The target is a methyltransferase type 11 domain-containing protein from Euryarchaeota, and the sequence used here may be only one domain of it. Proteins of this family typically transfer methyl groups from S-adenosylmethionine. The binder is a 92-residue minibinder built from helices and strands.

Target sequence: MFILRDIGFRNLLGVDPFIERDIVDNGVTILKRTIHELPGTQKFNLIMFHHSFEHLPDQLETLKKAKQLLADNGTILIRMPVKSDEIWKKYGVNWVQIDAPRHVIVHTVRSFEILSEKAGLKINKIIFDSTAFQFWGSELYKRGIPLEIGRRNLKKYFSYKQIKKWEKVAKELNKAQSGDQAIFYLKKR

Starting binder sequence: DLRRVLREEFGFTEAEQEAMIRLIKRVRDRPPGEPVRILLVFNADPSKLRRLARLLRSYGVSARPDEDGDGGILYISSSDLSPEERERRRRQ

Structure prediction before any mutation:
């Protein structure tokens, strides 16, 4: 079971304000007309989810639909946050990709592997591409500073040297397969 | 420009911008034959998708947002343009 991650500070129902406004203004039809309403008559060589998969309801059915739309030698590419043991130990519920005031389900590599296999897909490749955001975003959450405000005034809260140090640490975490964001390359089984 | 829109409207890092540009150029330069079709799924409003599609078309690929769907989907494929039209756009 998945809960939409985008339960944001400005969310009236615990979902992303953008998604909530679209639901209200355009009704449920826009959300239900996502990938699920695409005709299966056209196949795609690449299906790319860029910071969008973690917001979608019913992720298993989304992957099954993506497989249906995928050409035989095609690839599904999903870029999204992942739960990292290193970042979880450091920040726990203050981890920026959880959006701590709200309930969000974010995958580990293992849980996404299981989900992918249930959809009849396999993970062909994983590239970790986390940034300093996992640190300064989470530090803002620890301080109760709204992310939008802290992002606009980042130098007010963190020195340039600290940000650069976090950039270096993020690169090391990526090499160690333990940053808080990854790109998943999926193939049909 | 494409990099600016990717960065400012879609949150792409510099590395992601480079990866997208490389992908688009490979689609543009694909030899005649079966089209390569790419489905992009974003969490973005229709106006951002239309702007991105316009910019991608200037790179010589066929790109259009799904106007009948959910507004988060962008279709990209190898162009149906003639070789002469592809060359003209490449010079830009």
């Amino acid at each position: 079971m998945f809960i939409l991650r985008d339960i944001g500070f400005r969310n009236l129902l615990g979902v992303d304000p953008f998604i909530e406004r679209d639901i209200v203004d355009n009704g449920v039809t826009i959300l239900k007309r996502t990938i699920h309403e695409l005709p299966g008559t056209q196949k795609f060589n690449l299906i790319m989810f860029h910071h969008s998969f973690e917001h979608l309801p019913d992720q298993l059915e989304t992957l099954k639909k993506a497989k249906q739309l995928l050409a035989d030698n095609g690839t599904i590419l999903i870029r999204m946050p992942v739960k990292s043991d290193e970042i979880w130990k450091k920040y726990g519920v203050n981890w920026v990709q959880i959006d701590a005031p709200r309930h969000v389900i974010v995958h580990t590599v293992r849980s996404f592997e299981i989900l992918s296999e249930k959809a009849g897909l396999k993970i062909n490749k994983i590239i970790f591409d986390s940034t300093a955001f996992q640190f300064w975003g989470s530090e803002l959450y620890k301080r109760g500073i709204p992310l939008e405000i802290g992002r606009r005034n980042l130098k007010k809260y963190f020195s340039y040297k600290q940000i650069k140090k976090w950039e270096k640490v993020a690169k090391e975490l990526n090499k160690a397969q333990s940053g808080d964001q990854a790109i998943f390359y999926l193939k049909k089984r | 420009d494409l990099r600016r829109v990717l960065r400012e409207e879609f949150g792409f890092t510099e590395a992601e911008q480079e990866a997208m540009i490389r992908l688009i150029k490979r689609v543009r330069d694909r030899p005649p034959g079966e089209p390569v079709r790419i489905l992009l799924v974003f969490n973005a409003d229709p106006s951002k998708l239309r702007r991105l599609a316009r910019l991608l078309r200037s790179y010589g690929v066929s790109a259009r947002p799904d106007e009948d769907g959910d507004g988060g989907i962008l279709y990209i494929s190898s162009s149906d343009l003639s070789p002469e039209e592809r060359e003209r756009r490449r010079r830009q």

The site on the target centers on a strand, L46 to H50, which is mostly greasy and runs on into H51 and S52. Beside it lies a loop from N26 to T34, with the greasy V28, I30 and L31 next to the positively charged K32 and R33. I35, L38, F44, H55 and L69 add to the surface, and R79, R102 and D129 bring further charge.

Every structure and every verdict below was computed: binding was judged from how well the interfaces of predicted structures scored, and nothing was measured. The starting binder had no placement on the target that the model could be sure of, so its contacts are unknown. Each round altered the parent, the best design so far. A set of replacements was carried forward only if it ranked above the parent; otherwise it was dropped.

## Round 1: V36->H/I73->Q

V36 sat in the loop before the binder's first strand, and I73 in its third strand. Our calculations indicated that V36->H/I73->Q disfavored complex formation with the target. Neither version gave a dependable placement, so no contact can be blamed. Both replacements put a polar side chain where a greasy one had been, which may have cost some burial. The parent stayed as it was.

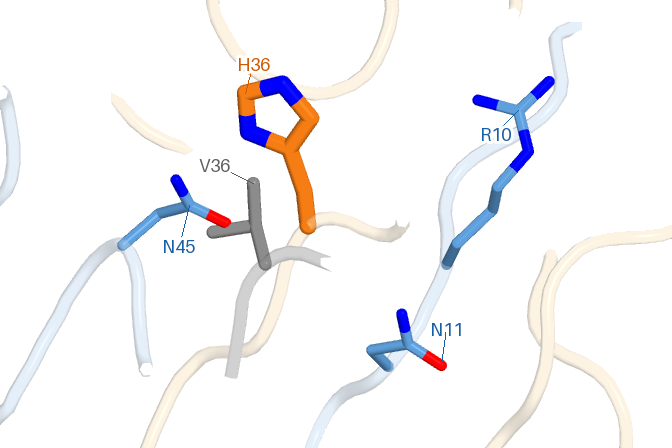
Close-up of V36->H, with the old side chain in gray, the new one in orange and target residues R10, N11 and N45 in blue; the old binder is laid onto the new pose. Each close-up shows one of several predicted models, with close polar atoms joined by dashes; some don't hold up in repeat predictions, and the text doesn't count them.

## Round 2: L39->N/N43->L

L39 lay in the middle of the first strand, and N43 in the loop just after it. If L39->N/N43->L went ahead, the parent would be the better predicted binder of the target. The pair moved a polar amide into the strand and a greasy side chain out into the loop. With no reliable pose before or after, the interface cannot show which change mattered. One inference is that the strand position prefers a greasy residue. Both replacements were dropped.

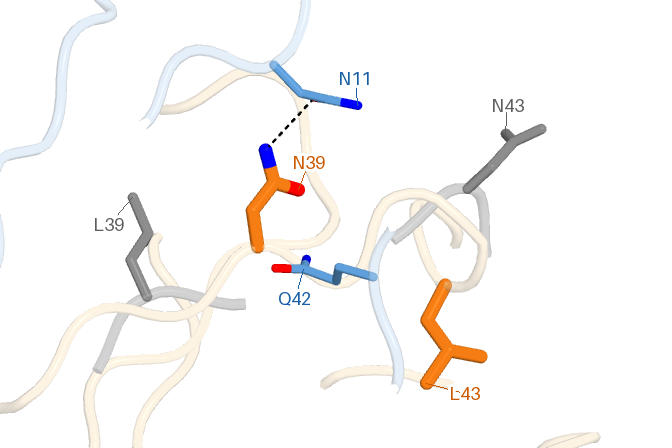
Close-up of L39->N and N43->L, with target residues N11 and Q42 drawn and the old binder laid onto the new pose.

## Round 3: F12->M/L40->F/A44->L

F12 was in the loop between the first two helices, L40 in the first strand and A44 in the loop after that strand. Our model suggested that F12->M/L40->F/A44->L hindered recognition of the target. All three positions stayed greasy, so polarity is not the issue. The ring was lost at 12, one was gained at 40, and the side chain grew at 44. A change in shape may have been enough to hurt, but the model offered no trustworthy contacts to test that, and the three effects cannot be separated.

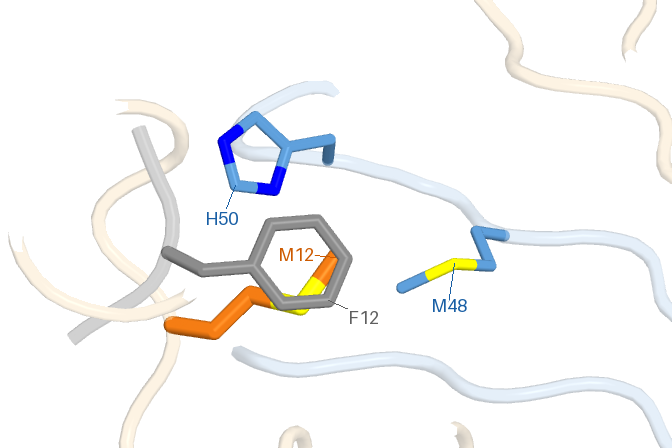
Close-up of F12->M, with target residues M48 and H50 drawn.

## Round 4: F10->G/R37->W/Y75->S

F10 belonged to the first helix, R37 to the first strand and Y75 to the third. Grafting F10->G/R37->W/Y75->S onto the parent loosened its predicted grip on the target. Glycine removed the side chain at 10 altogether, serine left only a small polar group at 75, and tryptophan replaced a positive charge with a large ring at 37. Losing two aromatic side chains at once is a plausible cost. No settled pose was available to say more, and the parent was kept.

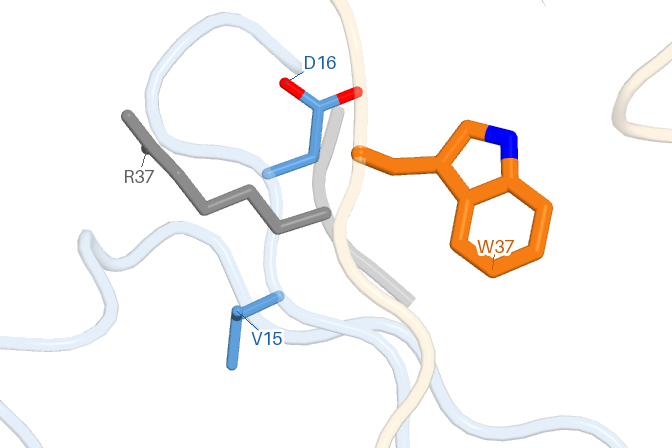
Close-up of R37->W, with target residues V15 and D16 drawn and the old binder laid onto the new pose.

## Round 5: V36->M/L39->I

This round returned to the loop position 36 and the strand position 39 with milder changes. Incorporating V36->M/L39->I was predicted to reduce affinity. Methionine is longer and more flexible than valine, while isoleucine has the same number of carbons as leucine but branches closer to the backbone. Both are greasy, so any penalty probably came from shape rather than polarity. Contacts could not be assigned with confidence on either side of the change, and the result remains unexplained.

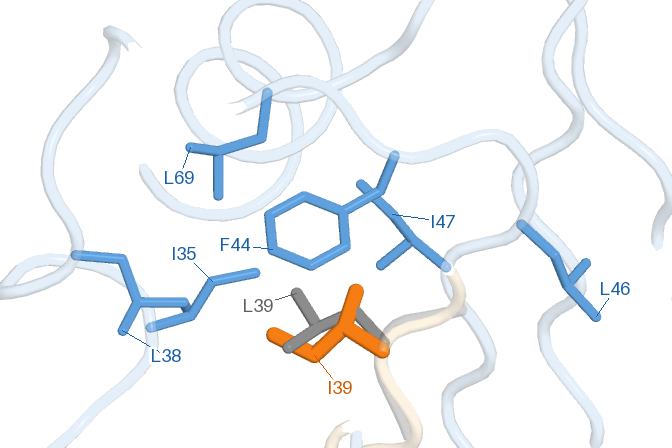
Close-up of L39->I, with target residues I35, L38, F44, L46, I47 and L69 drawn.

## Round 6: P35->V/R37->F/F42->I

P35 preceded the first strand, R37 was near its start and F42 at its end. Our calculations indicated that P35->V/R37->F/F42->I disfavored complex formation with the target. Valine gave up the rigidity of proline, phenylalanine removed the positive charge at 37, and isoleucine removed the ring at 42. The lost charge may have contributed, since R37->W had also failed in company, but the unsettled pose leaves this open. None of the three was carried forward.

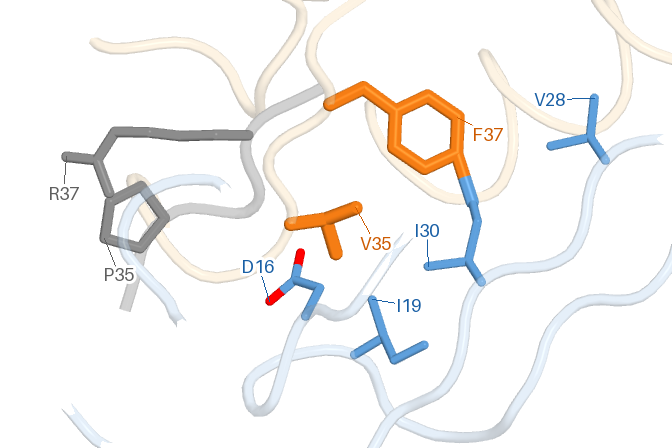
Close-up of R37->F and P35->V, with target residues D16, I19, V28 and I30 drawn and the old binder laid onto the new pose.

## Round 7: L40->F/V41->S

These were neighbors in the first strand. If L40->F/V41->S went ahead, the parent would be the better predicted binder of the target. Phenylalanine made position 40 bulkier, and serine made position 41 smaller and polar. A plausible reading is that position 41 needed its greasy side chain. Even so, L40->F had now been part of two losing sets, and without a firm pose neither replacement can be singled out.

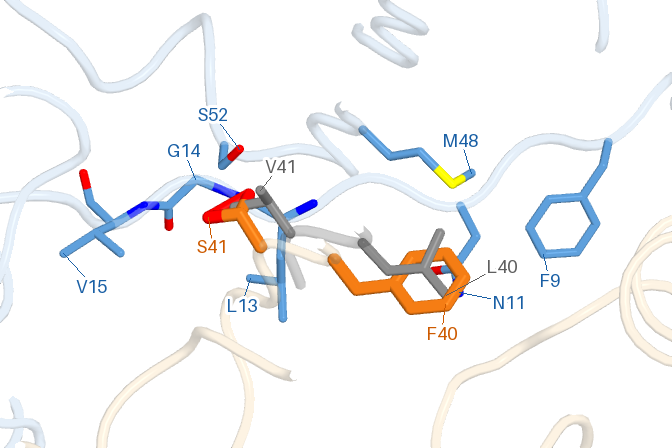
Close-up of V41->S and L40->F, with target residues F9, N11, L13, G14, V15, M48 and S52 drawn.

## Round 8: E16->K/N43->L

E16 was in the second helix, and N43 followed the first strand. Our model suggested that E16->K/N43->L hindered recognition of the target. Lysine reversed the charge at 16, and leucine removed the polar group at 43. Much of this target surface is positive, including K32, R33 and R79, so a new positive charge could have been unwelcome. That is an inference from charge alone, because the binder's placement was uncertain. The parent kept both original residues.

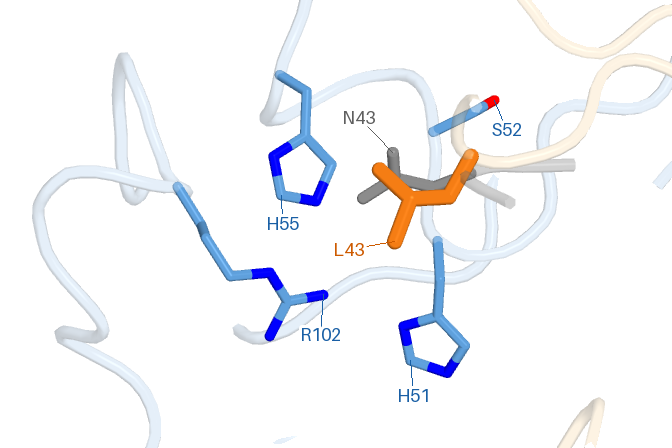
Close-up of N43->L, with target residues H51, S52, H55 and R102 drawn and the old binder laid onto the new pose.

## Round 9: F10->Y/R37->Q/G69->M

Here the first helix, the first strand and the loop after the second strand were all altered. Grafting F10->Y/R37->Q/G69->M onto the parent loosened its predicted grip on the target. Tyrosine kept the ring at 10 but added a hydroxyl, glutamine kept the polarity at 37 but not the charge, and methionine placed a long side chain where there had been none. Glycine often allows loop shapes that other residues resist, so G69->M may have strained the loop. No contact was clear enough to confirm it.

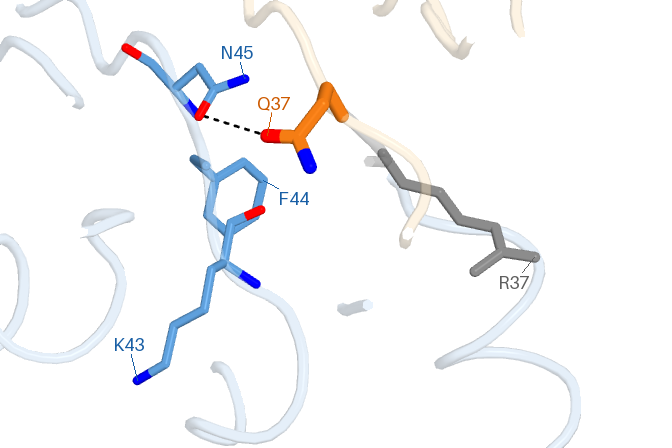
Close-up of R37->Q, with target residues K43, F44 and N45 drawn and the old binder laid onto the new pose.

## Round 10: I38->A/L39->I

Both positions lay in the first strand. Incorporating I38->A/L39->I was predicted not to alter affinity. Alanine cut away most of the greasy side chain at 38, and isoleucine shifted the branch at 39. Perhaps the lost bulk cost little, or perhaps the two changes offset each other; the model's unsure placement cannot distinguish these. A tie did not displace the parent, so I38 and L39 remained.

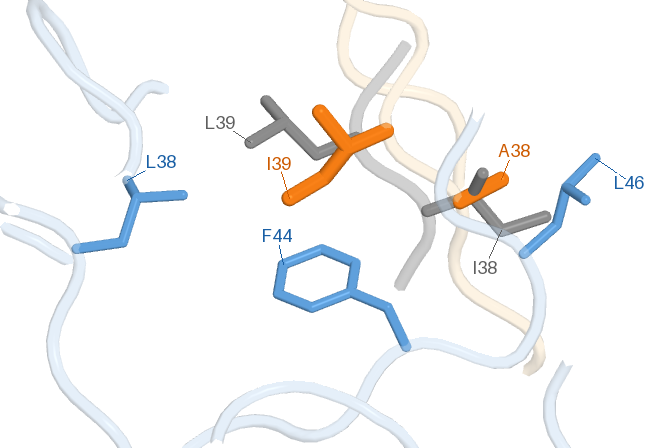
Close-up of L39->I and I38->A, with target residues L38, F44 and L46 drawn and the old binder laid onto the new pose.

## Round 11: V41->A/R51->A

V41 was in the first strand and R51 in the third helix. Our calculations indicated that V41->A/R51->A disfavored complex formation with the target. Alanine is smaller than valine, and at 51 it also removed a positive charge. The smaller greasy surface at 41 may have hurt, which would agree with the earlier loss that included V41->S. R51 may equally have been responsible, and no dependable contacts were available to decide. Both replacements were set aside.

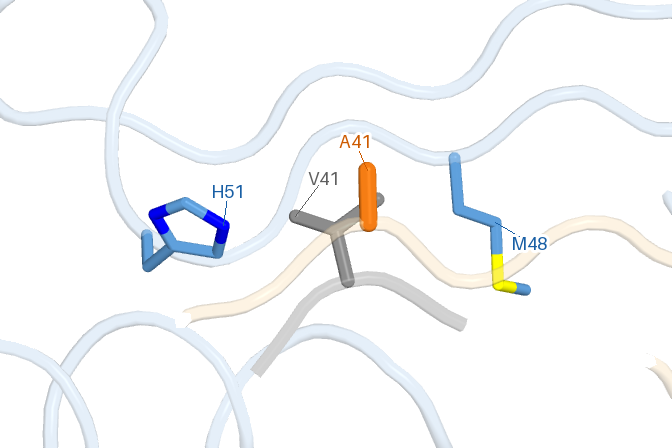
Close-up of V41->A, with target residues M48 and H51 drawn and the old binder laid onto the new pose.

## Round 12: F12->L

This single replacement was in the loop between the first two helices. If F12->L went ahead, the parent would be the better predicted binder of the target. Because nothing else changed, the loss belongs to this position. Leucine is also greasy, so the aromatic ring itself seems to have been worth keeping, consistent with the earlier losing set that contained F12->M. What the ring touched could not be read from so uncertain a pose.

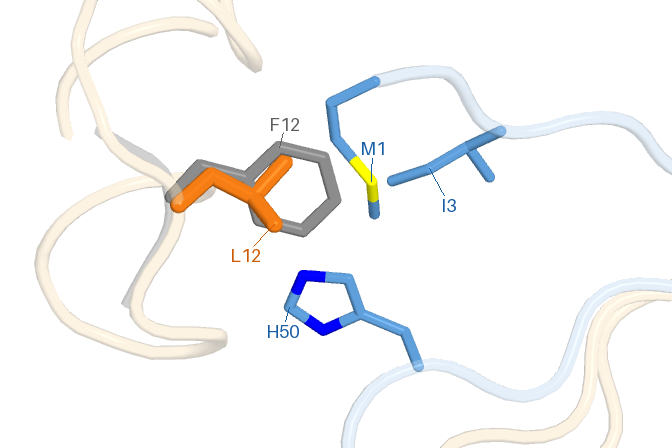
Close-up of F12->L, with target residues M1, I3 and H50 drawn and the old binder laid onto the new pose.

## Round 13: D66->A

D66 was in the binder's second strand. Our model suggested that D66->A enhanced recognition of the target. The parent's contacts here were unknown; in the new model, A66 made only slight contact with the target's T34. The gain therefore probably did not come from what alanine touched. Removing a negative charge that would be costly to bury is a more likely reason. The effect belongs to this replacement alone, and A66 became part of the parent.

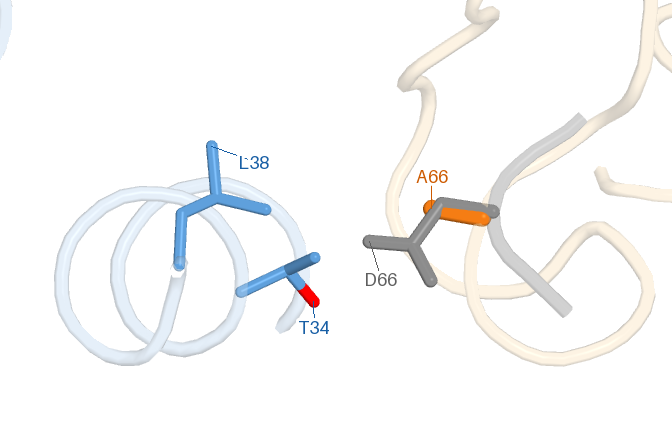
Close-up of D66->A, with target residues T34 and L38 drawn.

## Round 14: V36->F/F42->V

These positions flanked the core of the first strand. Grafting V36->F/F42->V onto the parent greatly improved its predicted grip on the target. V36 had packed against N45; F36 kept that contact and added L46. F42 had packed against H50, whereas V42 made only light contact with L31, H50 and S52. Elsewhere, I38 gained packing on M48, while N43 lost H55 and Y75 lost L38. The larger greasy ring at 36 probably suited L46, but the pair was never split, so the credit is shared. Both entered the parent.

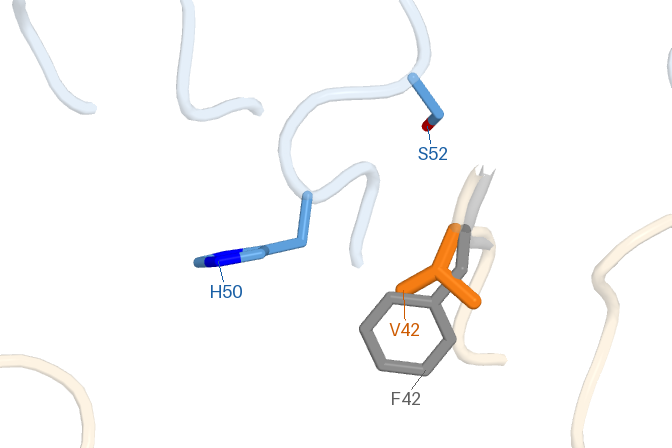
Close-up of F42->V, with target residues H50 and S52 drawn.

## Round 15: V41->D

This replacement fell in the middle of the pairing between the binder's first strand and the target. Incorporating V41->D was predicted to reduce affinity sharply. In the parent, V41 shared backbone hydrogen bonds with M48 and H50, made another through its backbone to S52, and packed its side chain on F49. With D41, the confident placement disappeared. A negative charge is a poor match for greasy F49, which probably explains the large loss. V41 was retained.

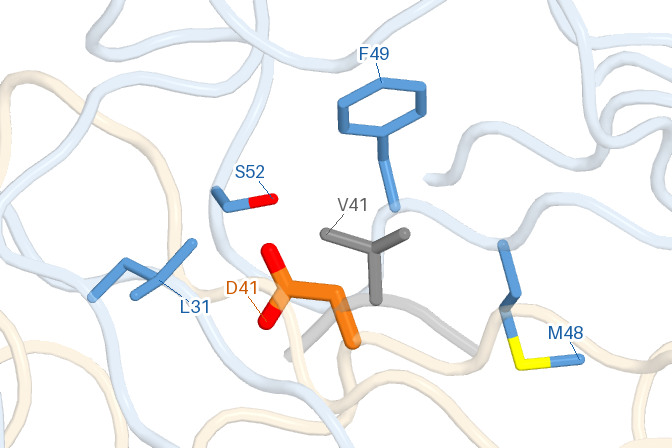
Close-up of V41->D, with target residues L31, M48, F49 and S52 drawn.

## Round 16: I73->M/R89->L

I73 was in the third strand and R89 in the last helix. Our calculations indicated that I73->M/R89->L favored complex formation with the target. I73 had packed on T34 and I35; M73 kept both and added L38. Position 89 had no lasting target contact before or after. The pose also shifted, and L39 gained packing on I35. Methionine's longer greasy side chain may have helped it reach L38, though R89->L cannot be excluded as a contributor. Both joined the parent.

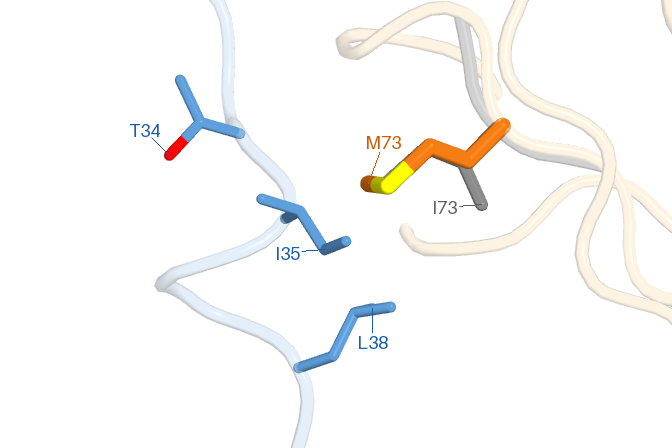
Close-up of I73->M, with target residues T34, I35 and L38 drawn.

## Round 17: L39->I/L40->Y/E67->L

Two changes fell in the first strand and one in the second. If L39->I/L40->Y/E67->L went ahead, the parent would be by far the better predicted binder of the target. I39 kept its backbone pairing with L46 and M48 and its packing on F44 and I47, but lost I35 and L38. Y40 kept M48 and added H50. E67 had packed on R33 and formed a salt bridge with it, while sitting near the like charge of the target's E37; L67 instead packed on I30 and paired through its backbone with L31 and R33. The pose moved, and I38 lost M48 while M73 lost L38. The reduced greasy packing may have contributed, but these contacts do not fully explain so large a drop.

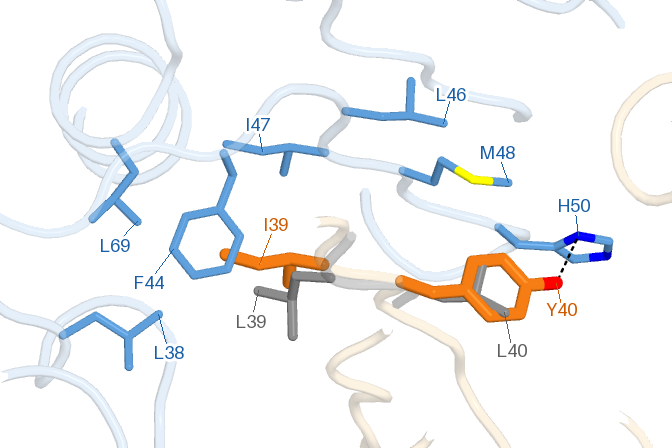
Close-up of L39->I and L40->Y, with target residues L38, F44, L46, I47, M48, H50 and L69 drawn and the old binder laid onto the new pose.

## Round 18: T13->A/A44->M/E67->I

These positions lay in the loop before the second helix, the loop after the first strand, and the second strand. Our model suggested that T13->A/A44->M/E67->I enhanced recognition of the target. A13 packed on R79, where T13 had made no lasting contact; position 44 had none in either version. I67 gave up E67's salt bridge with R33 and its closeness to E37, packing on I30 and pairing through its backbone with L31 and R33.

The pose shifted too. The backbones of F10 and G11 gained hydrogen bonds to H50 and R79, and E16 packed on M48 and moved away from the like charge of D129. L23 lost L46, and I38 lost M48. A greasy residue at 67 plausibly suits I30, but L67 had made the same contacts in a losing set, so they cannot be the whole story. All three replacements were carried forward.

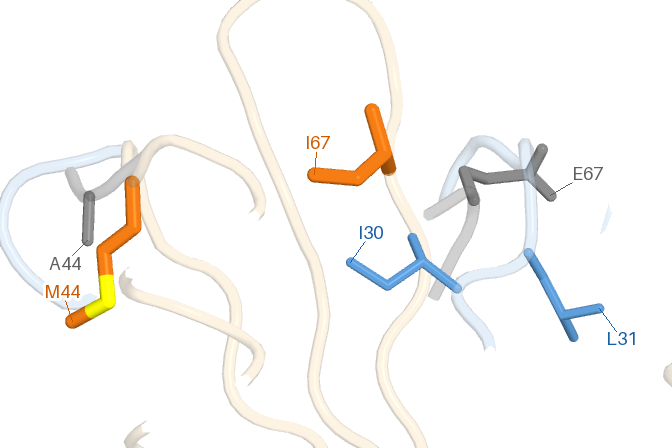
Close-up of E67->I and A44->M, with target residues I30 and L31 drawn and the old binder laid onto the new pose.

## The best design

The design from this last round was the best overall, predicted to be far better than the start. It carries T13->A, V36->F, F42->V, A44->M, D66->A, E67->I, I73->M and R89->L, and its modelled interface is confident.

Final binder sequence: DLRRVLREEFGFAEAEQEAMIRLIKRVRDRPPGEPFRILLVVNMDPSKLRRLARLLRSYGVSARPAIDGDGGMLYISSSDLSPEERERLRRQ

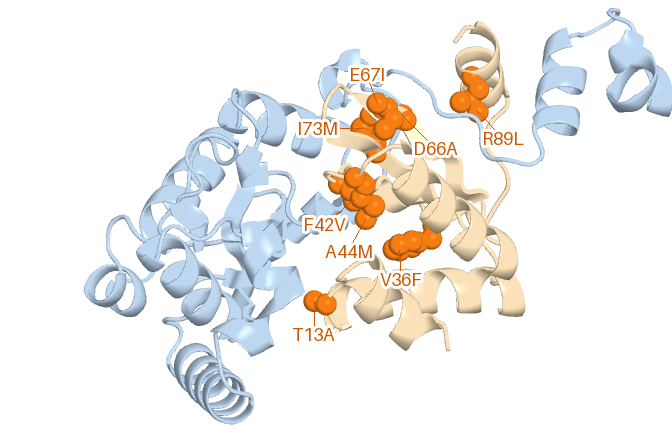
The whole final complex, with the target in pale blue, the binder in pale orange and the side chains that differ from the start shown as orange spheres.

## What this target wants from a binder

The predictions favor a binder whose first strand pairs with the target strand from N45 to H50, with greasy side chains along it. Position 41 is the clearest case: valine packs on F49, aspartate alone was ruinous, and alanine and serine both sat in losing sets. Leucine is the safer choice at 39 and 40, since no replacement there ranked above it, although all were tested in company. R37 also looks worth keeping, with the same reservation.

At the edges, the predictions favor phenylalanine at 12, which packs on H50, and at 36, where it reaches N45 and L46. The second was tested only together with valine at 42. A negative charge at 16 suits R79, with which E16 forms a salt bridge.

Around the loop from I30 to I35, a small uncharged residue at 66 was better than aspartate. Isoleucine at 67 and methionine at 73 offer greasy contact with I30 and with T34 and I35, but each came with other changes. The main things to avoid are charge against the greasy strand, polar residues at its packing positions, and the loss of the ring at 12.